Engineer: A tyrosine on a helix of the Lj965 prophage protein, from Lactobacillaceae, lies against two helices of an 81-residue minibinder.

The target sequence is: MNLDELGTSEVYELISALKLFLNHPTLSIPTLGKYQKENVVSDTKNNIEYKLKIYRGNLNIKYSIHIRFIDTNKHLVRLCINGSRHHNNNGTCVSPNHIHIYNFHDNYIEDKAYELDKVPFDKKDELATAFDKFLDFLNIKK

The starting binder is: QSPAEMREELMVVMLTLPFYLRRGLANPSTSGRMRGRDRRTLALLEVMAVLLNQSEEAEEAAAVAAGMPDSAAGDRYLRRQ

Backbone model:
């Protein structure tokens, strides 16, 4: 599997694959304030290690959660809440509340953005709730 | 809309089913009827995942057969063999 040229079926497989936290971290997200944390998660079936990152800005409005390949530093999935509008290469535009998914085409990787209406994330969720959903979405077990 | 774009949209929809299945299976009060529904949903998802893979491989193989092995699809097909 070439992490720089994943097809759509491979992206689906990697998102769905069981992943485990490497160190069994205690994840306590404060209700307020700037917050960021990184953890390593492992997919032993595919022999892939990921960095899982949580970020919330100072004003408690904008937050993001992403998982990226350690080997290539490319994103697999990135949730953005109250960020910026995003323009995809195909001309579509999404609101500041969207999810990026790895998409290889034309010999490069695009973090292609989708509105949240077809995925279980909600712009009204606080960070802790969104993080629990993100773990389930990526099949990450504590 | 291209076939690749349709596959991408299908993948996004397909990711929602495993989310609900995992949350349902974690609930100890899940009824036998709900477990039956969850099994049928898993079976459908597995079929859809196979079809997704077959559609992608068929498009890549068609690019090679059409004499376009240097295209992104053709190149990926040859390298994945």
């Amino acid at each position: 599997m070439n992490l720089d040229e994943l097809g759509t079926s491979e992206v689906y497989e990697l998102i769905s694959a069981l992943k485990l936290f490497l160190n069994h971290p205690t994840l306590s997200i404060p209700t307020l304030g700037k917050y960021q944390k990184e953890n390593v998660v492992s997919d032993t079936k595919n022999n892939i290690e990921y960095k899982l990152k949580i970020y919330r800005g100072n004003l408690n409005i904008k937050y993001s959660i992403h998982i990226r390949f350690i080997d290539t530093n490319k994103h697999l999935v990135r949730l953005c809440i109250n960020g910026s509008r995003h323009h995809n290469n195909n001309g579509t535009c999404v609101s500041p509340n969207h999810i990026h998914i790895y998409n290889f085409h034309d010999n490069y990787i695009e973090d292609k953005a989708y509105e949240l209406d077809k995925v279980p994330f909600d712009k009204k969720d606080e960070l802790a709730t969104a993080f629990d959903k993100f773990l389930d979405f990526l099949n990450i077990k504590k | 809309q291209s076939p690749a774009e349709m596959r991408e949209e299908l993948m996004v929809v397909m990711l929602t089913l495993p989310f609900y299945l995992r949350r349902g299976l974690a609930n100890p009060s899940t009824s036998g009827r709900m477990r039956g529904r969850d099994r049928r949903t898993l079976a459908l998802l597995e079929v859809m995942a196979v079809l997704l893979n077959q559609s992608e491989e068929a498009e890549e193989a068609a690019a090679v057969a059409a004499g376009m092995p240097d295209s992104a699809a053709g190149d990926r097909y040859l390298r994945r063999q």

Analyst: That is the target's Y12, met by binder residues M11, M14, L15 and A49. All structures and binding changes here come from a prediction model and its score, not from lab measurements.

Engineer: What does the swap Y20->V do in the binder's first helix?

Analyst: Computed binding goes down sharply. Y20 only grazes the target's P120, yet with valine the binder cannot be placed reliably. So light a contact doesn't explain the drop.

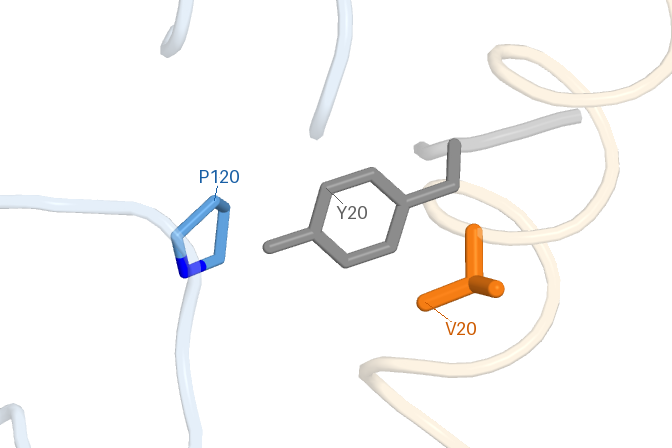
Y20->V beside target P120, with the old side chain gray, the new one orange and target residues blue. In every panel, a dashed line is a polar contact in that particular model; the text follows the consensus of the predictions, so the two can differ.

Engineer: And R22->K, on the same helix?

Analyst: It is a large predicted loss. R22 hydrogen-bonds to the target backbone at D136 and F137 and rests against N139, while the lysine candidate has no dependable pose. Lysine may be unable to bridge those backbone groups.

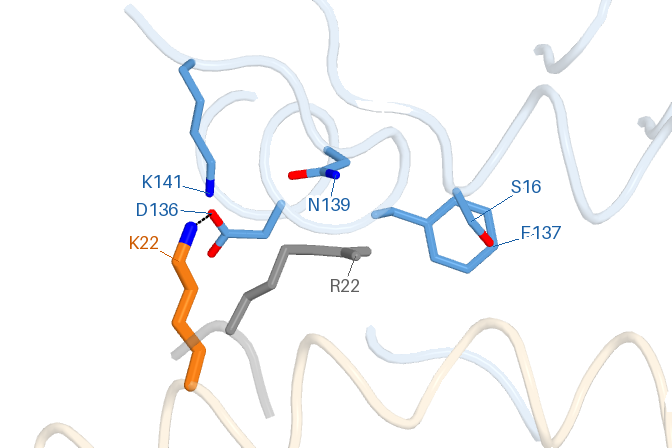
R22->K with target S16, D136, F137, N139 and K141.

Engineer: What about N53->R, in the second helix?

Analyst: It is superior by the score and becomes the running best. Asparagine hydrogen-bonds to and packs against target S9, which arginine only brushes. Binder R76 also moves from target F104 to G7, but neither change clearly explains the gain.

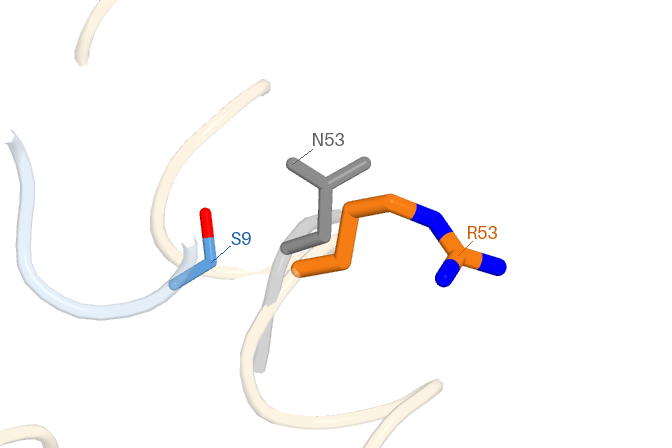
N53->R beside target S9.

Engineer: And R53->K from there?

Analyst: Computed binding holds level, so arginine stays. Lysine packs more fully against target S9, and either long, positive side chain seems to serve.

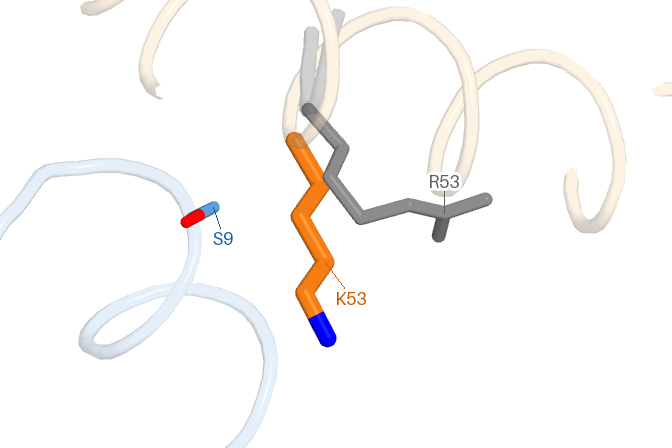
R53->K beside target S9.

Engineer: How does R23->Y fare in the first helix?

Analyst: It is predicted to be tolerated, and isn't kept. The salt bridge to target D136 goes and tyrosine finds no lasting partner, while binder R7 meets target T8. That bridge appears dispensable.

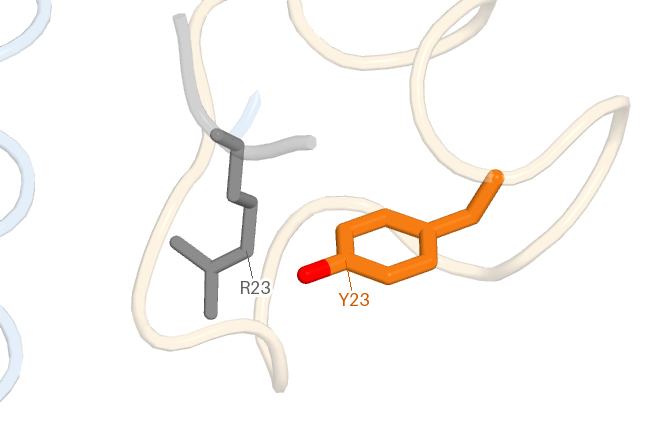
R23->Y, with the old binder laid onto the new pose.

Engineer: What about L15->F, two turns back?

Analyst: It is expected to hurt badly. Leucine nestles among target Y12, I15 and F137, whereas phenylalanine leaves the binder without a trustworthy placement. The rigid ring is probably too bulky for this hydrophobic pocket.

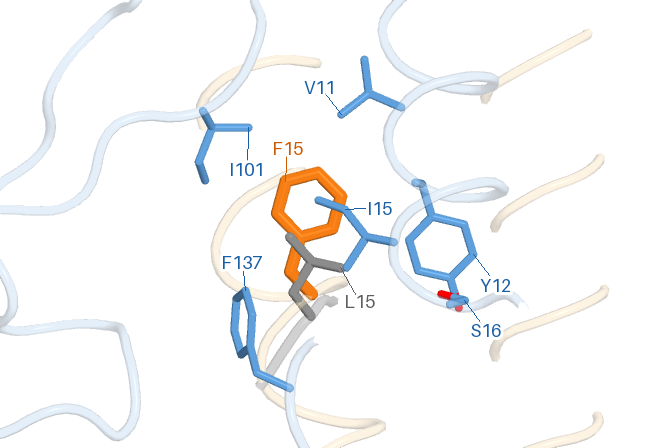
L15->F among target V11, Y12, I15, S16, I101 and F137.

Engineer: And P18->R, also in the first helix?

Analyst: Computed binding goes up sharply, making this the running best. Proline scarcely reaches target Y12, while arginine lies against target S16 and hydrogen-bonds to its backbone. Binder T16 gains packing with target V119 and binder R22 a hydrogen bond to target N139, though binder R76 leaves target G7. Removing proline may also regularize the helix, an effect this swap cannot separate from the new contacts.

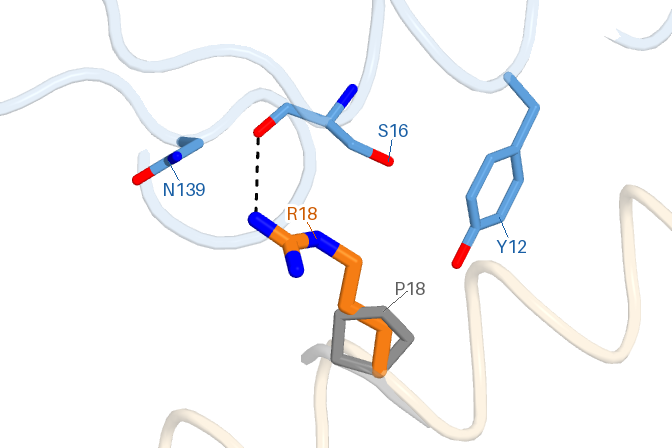
P18->R with target Y12, S16 and N139.

Engineer: What does V12->L do, earlier in that helix?

Analyst: It is about equal by the score, so valine remains. Both side chains lean on target Y114, and binder E8 adds a hydrogen bond to that tyrosine. There seems to be room for an extra carbon, but no reward.

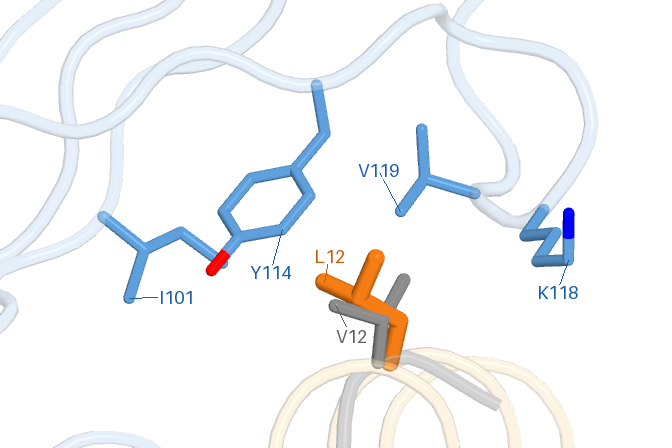
V12->L with target I101, Y114, K118 and V119.

Engineer: And E8->H, a turn earlier?

Analyst: Predicted binding hardly moves, and E8 stays. Glutamate hydrogen-bonds to target N103 and forms a salt bridge with K112. Histidine instead packs against target I101, N103 and Y114, hydrogen-bonding to Y114 and the Y102 backbone. Binder E9 gains contacts with target Y114 and K118, while binder M11 loses target I101 and binder L52 loses target S9. The trades may cancel.

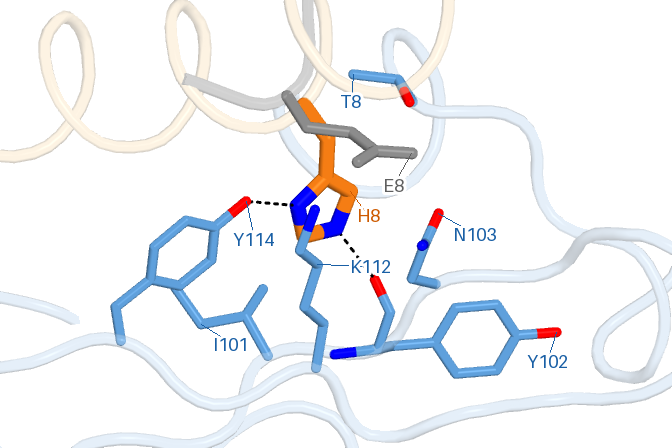
E8->H with target T8, I101, Y102, N103, K112 and Y114.

Engineer: What about R22->Q?

Analyst: It is predicted to be tolerated, without displacing arginine. In the running best, R22 hydrogen-bonds to target N139 but sits near the like-charged K141; glutamine holds no steady contact. Losing the bond and the repulsion may balance out. The lysine candidate lacked R18, which may make this position less critical, so the two swaps aren't directly comparable.

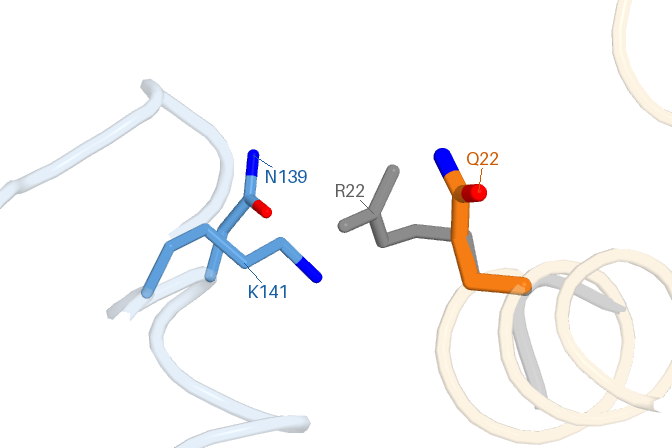
R22->Q beside target N139 and K141.

Engineer: And E5->A, near the binder's amino terminus?

Analyst: Computed binding is essentially unchanged, and glutamate remains. Alanine gives up a hydrogen bond to target N90, which suggests that bond contributes little.

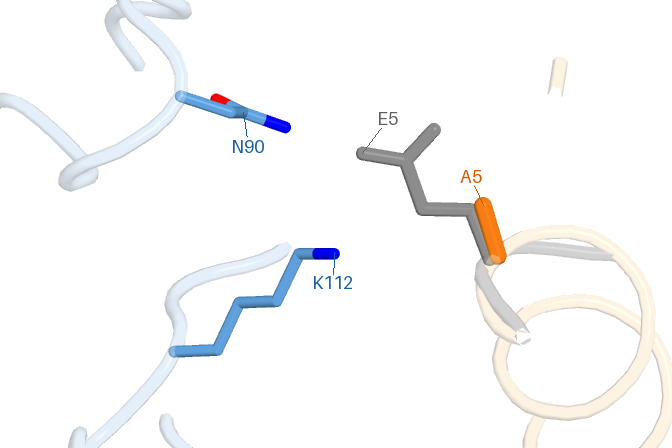
Binder E5->A with target N90 and K112.

Engineer: In the third helix, what does A72->D do?

Analyst: It is neutral by the score and isn't carried forward. Alanine touches target F104. Aspartate also reaches H105 and hydrogen-bonds to the target backbone at D106 and N107, but repulsion from D106 may offset those additions.

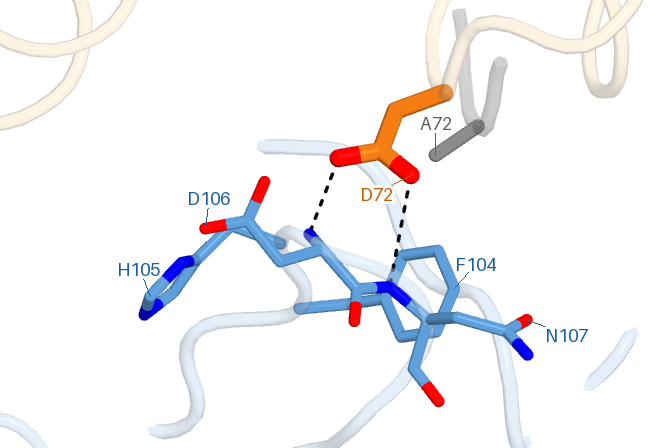
A72->D with target F104, H105, D106 and N107.

Engineer: And D75->R, a turn further on?

Analyst: It is a predicted gain and becomes the running best. Aspartate sits near the target's negative E5, whereas arginine forms a salt bridge with it and hydrogen-bonds to target N107. Binder R76 also engages target G7 and the E5 backbone, although binder E5 and L52 lose target N90 and S9, respectively. Turning repulsion into attraction is the likely benefit.

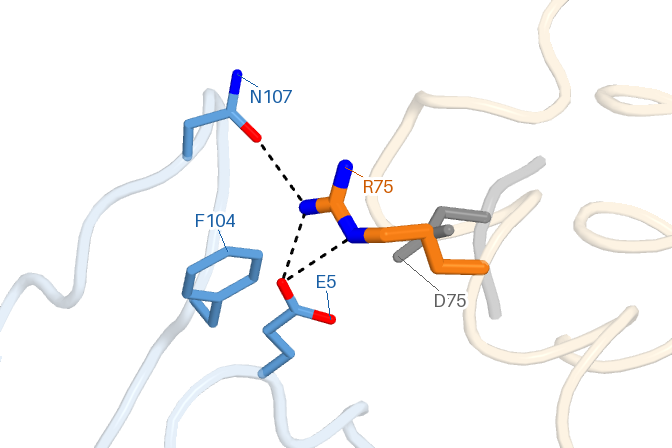
D75->R with target E5, F104 and N107.

Engineer: Back in the first helix, what about T16->S?

Analyst: Computed binding stays about the same, so threonine is retained. Serine keeps the hydrogen bond to the target's K118 backbone but loses packing against K118, V119 and P120. The methyl group apparently adds little.

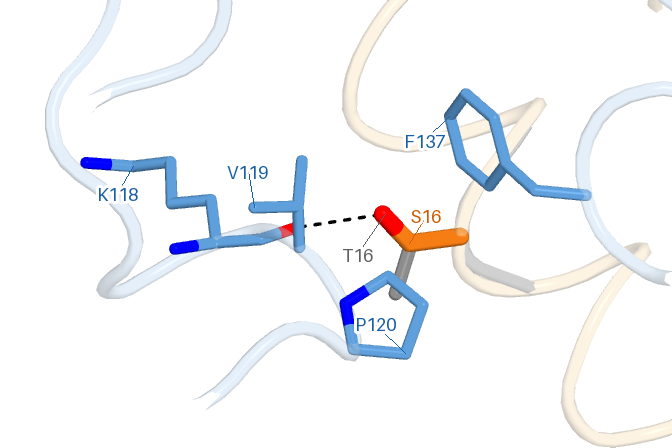
T16->S with target K118, V119, P120 and F137.

Engineer: And Y20->W?

Analyst: It is expected to make little difference, and tyrosine stays. Both rings rest on target P120 in this background, and binder L52 regains target S9. Set beside the valine result, this suggests that a large aromatic suits the position.

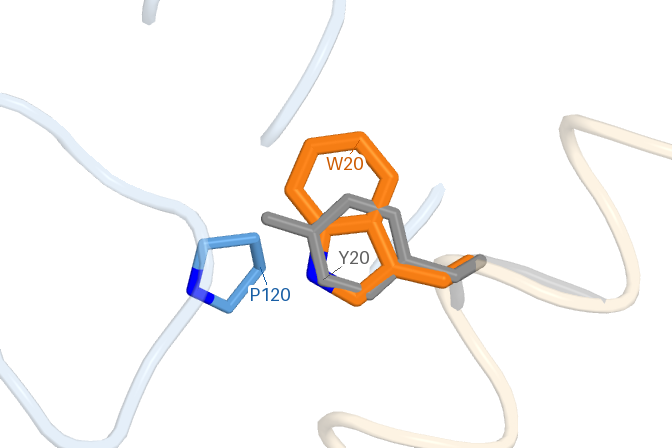
Y20->W beside target P120.

Engineer: What does E56->A do in the second helix?

Analyst: That candidate is inferior by the score. Glutamate lies against target G7 and T8, hydrogen-bonding to the T8 and S9 backbone and the S9 side chain. Alanine keeps none of this. The carboxylate probably caps the start of that target helix, where backbone NH groups need partners.

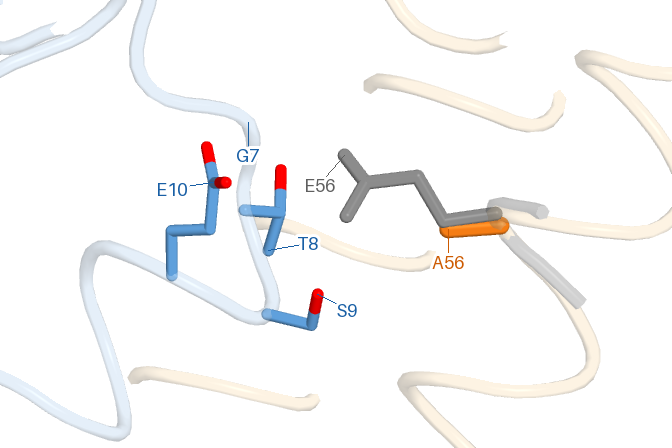
E56->A with target G7, T8, S9 and E10.

Engineer: And L15->D, in the first helix?

Analyst: It is predicted to be severely damaging. Aspartate still touches target Y12 but loses I15 and F137, and binder R18 and R22 lose their hydrogen bonds to target S16 and N139. Burying a charge is probably costly enough to unsettle the neighboring contacts.

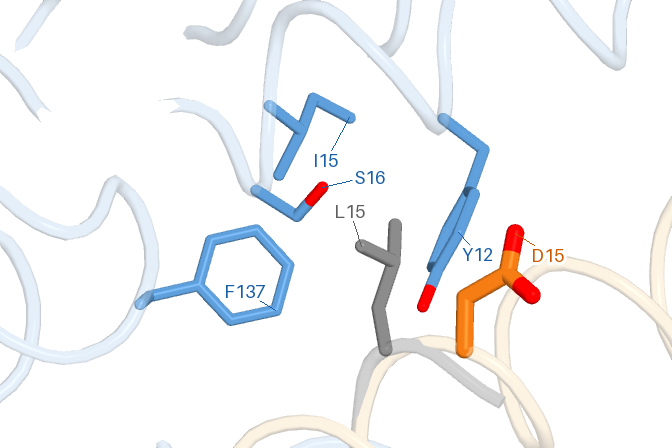
L15->D with target Y12, I15, S16 and F137.

Engineer: What about L78->R, in the third helix?

Analyst: There is no clear predicted gain or loss, and leucine remains. Neither side chain holds on to the target, which may explain it. Binder E5 recovers its hydrogen bond to target N90, to no evident effect.

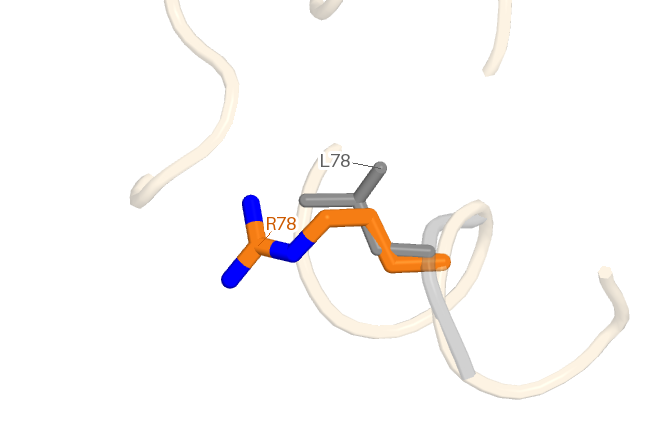
The binder swap L78->R in close-up.

Engineer: Which candidate is best overall?

Analyst: The one carrying N53->R, P18->R and D75->R. It is far superior to the start by the score, and its interface is confidently predicted.

Its sequence is: QSPAEMREELMVVMLTLRFYLRRGLANPSTSGRMRGRDRRTLALLEVMAVLLRQSEEAEEAAAVAAGMPDSAAGRRYLRRQ

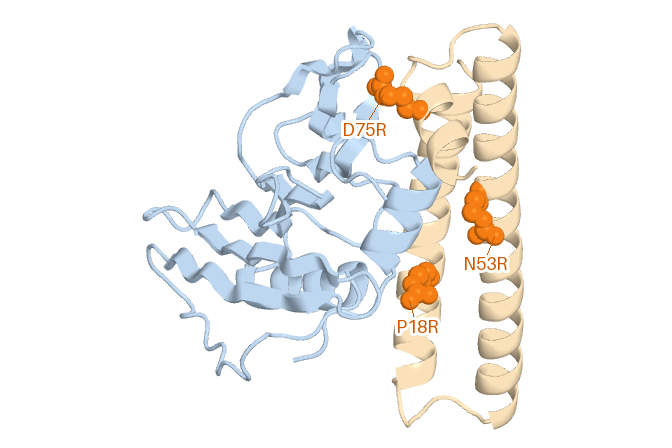
The final complex, target pale blue and binder pale orange, with the side chains from P18->R, N53->R and D75->R as orange spheres.

Engineer: So what does this target want from a binder?

Analyst: The predictions favor a hydrophobic center around target Y12, with leucine at binder position 15 fitting against target I15 and F137, and a large aromatic at 20 beside target P120. Around that, they favor arginine at 18 to reach the target's S16 backbone, glutamate at 56 to meet target T8 and S9, arginine at 75 opposite target E5, and arginine or lysine at 53. Arginine suits 22, though glutamine is tolerated in a candidate carrying R18.

Binder positions 5, 8, 12, 16, 23, 72 and 78 each accept the alternative tried, and extra contacts alone need not raise computed binding. The predictions argue against phenylalanine or aspartate at 15, proline at 18, valine at 20, lysine at 22 in the starting background, alanine at 56, and a negative charge at 75.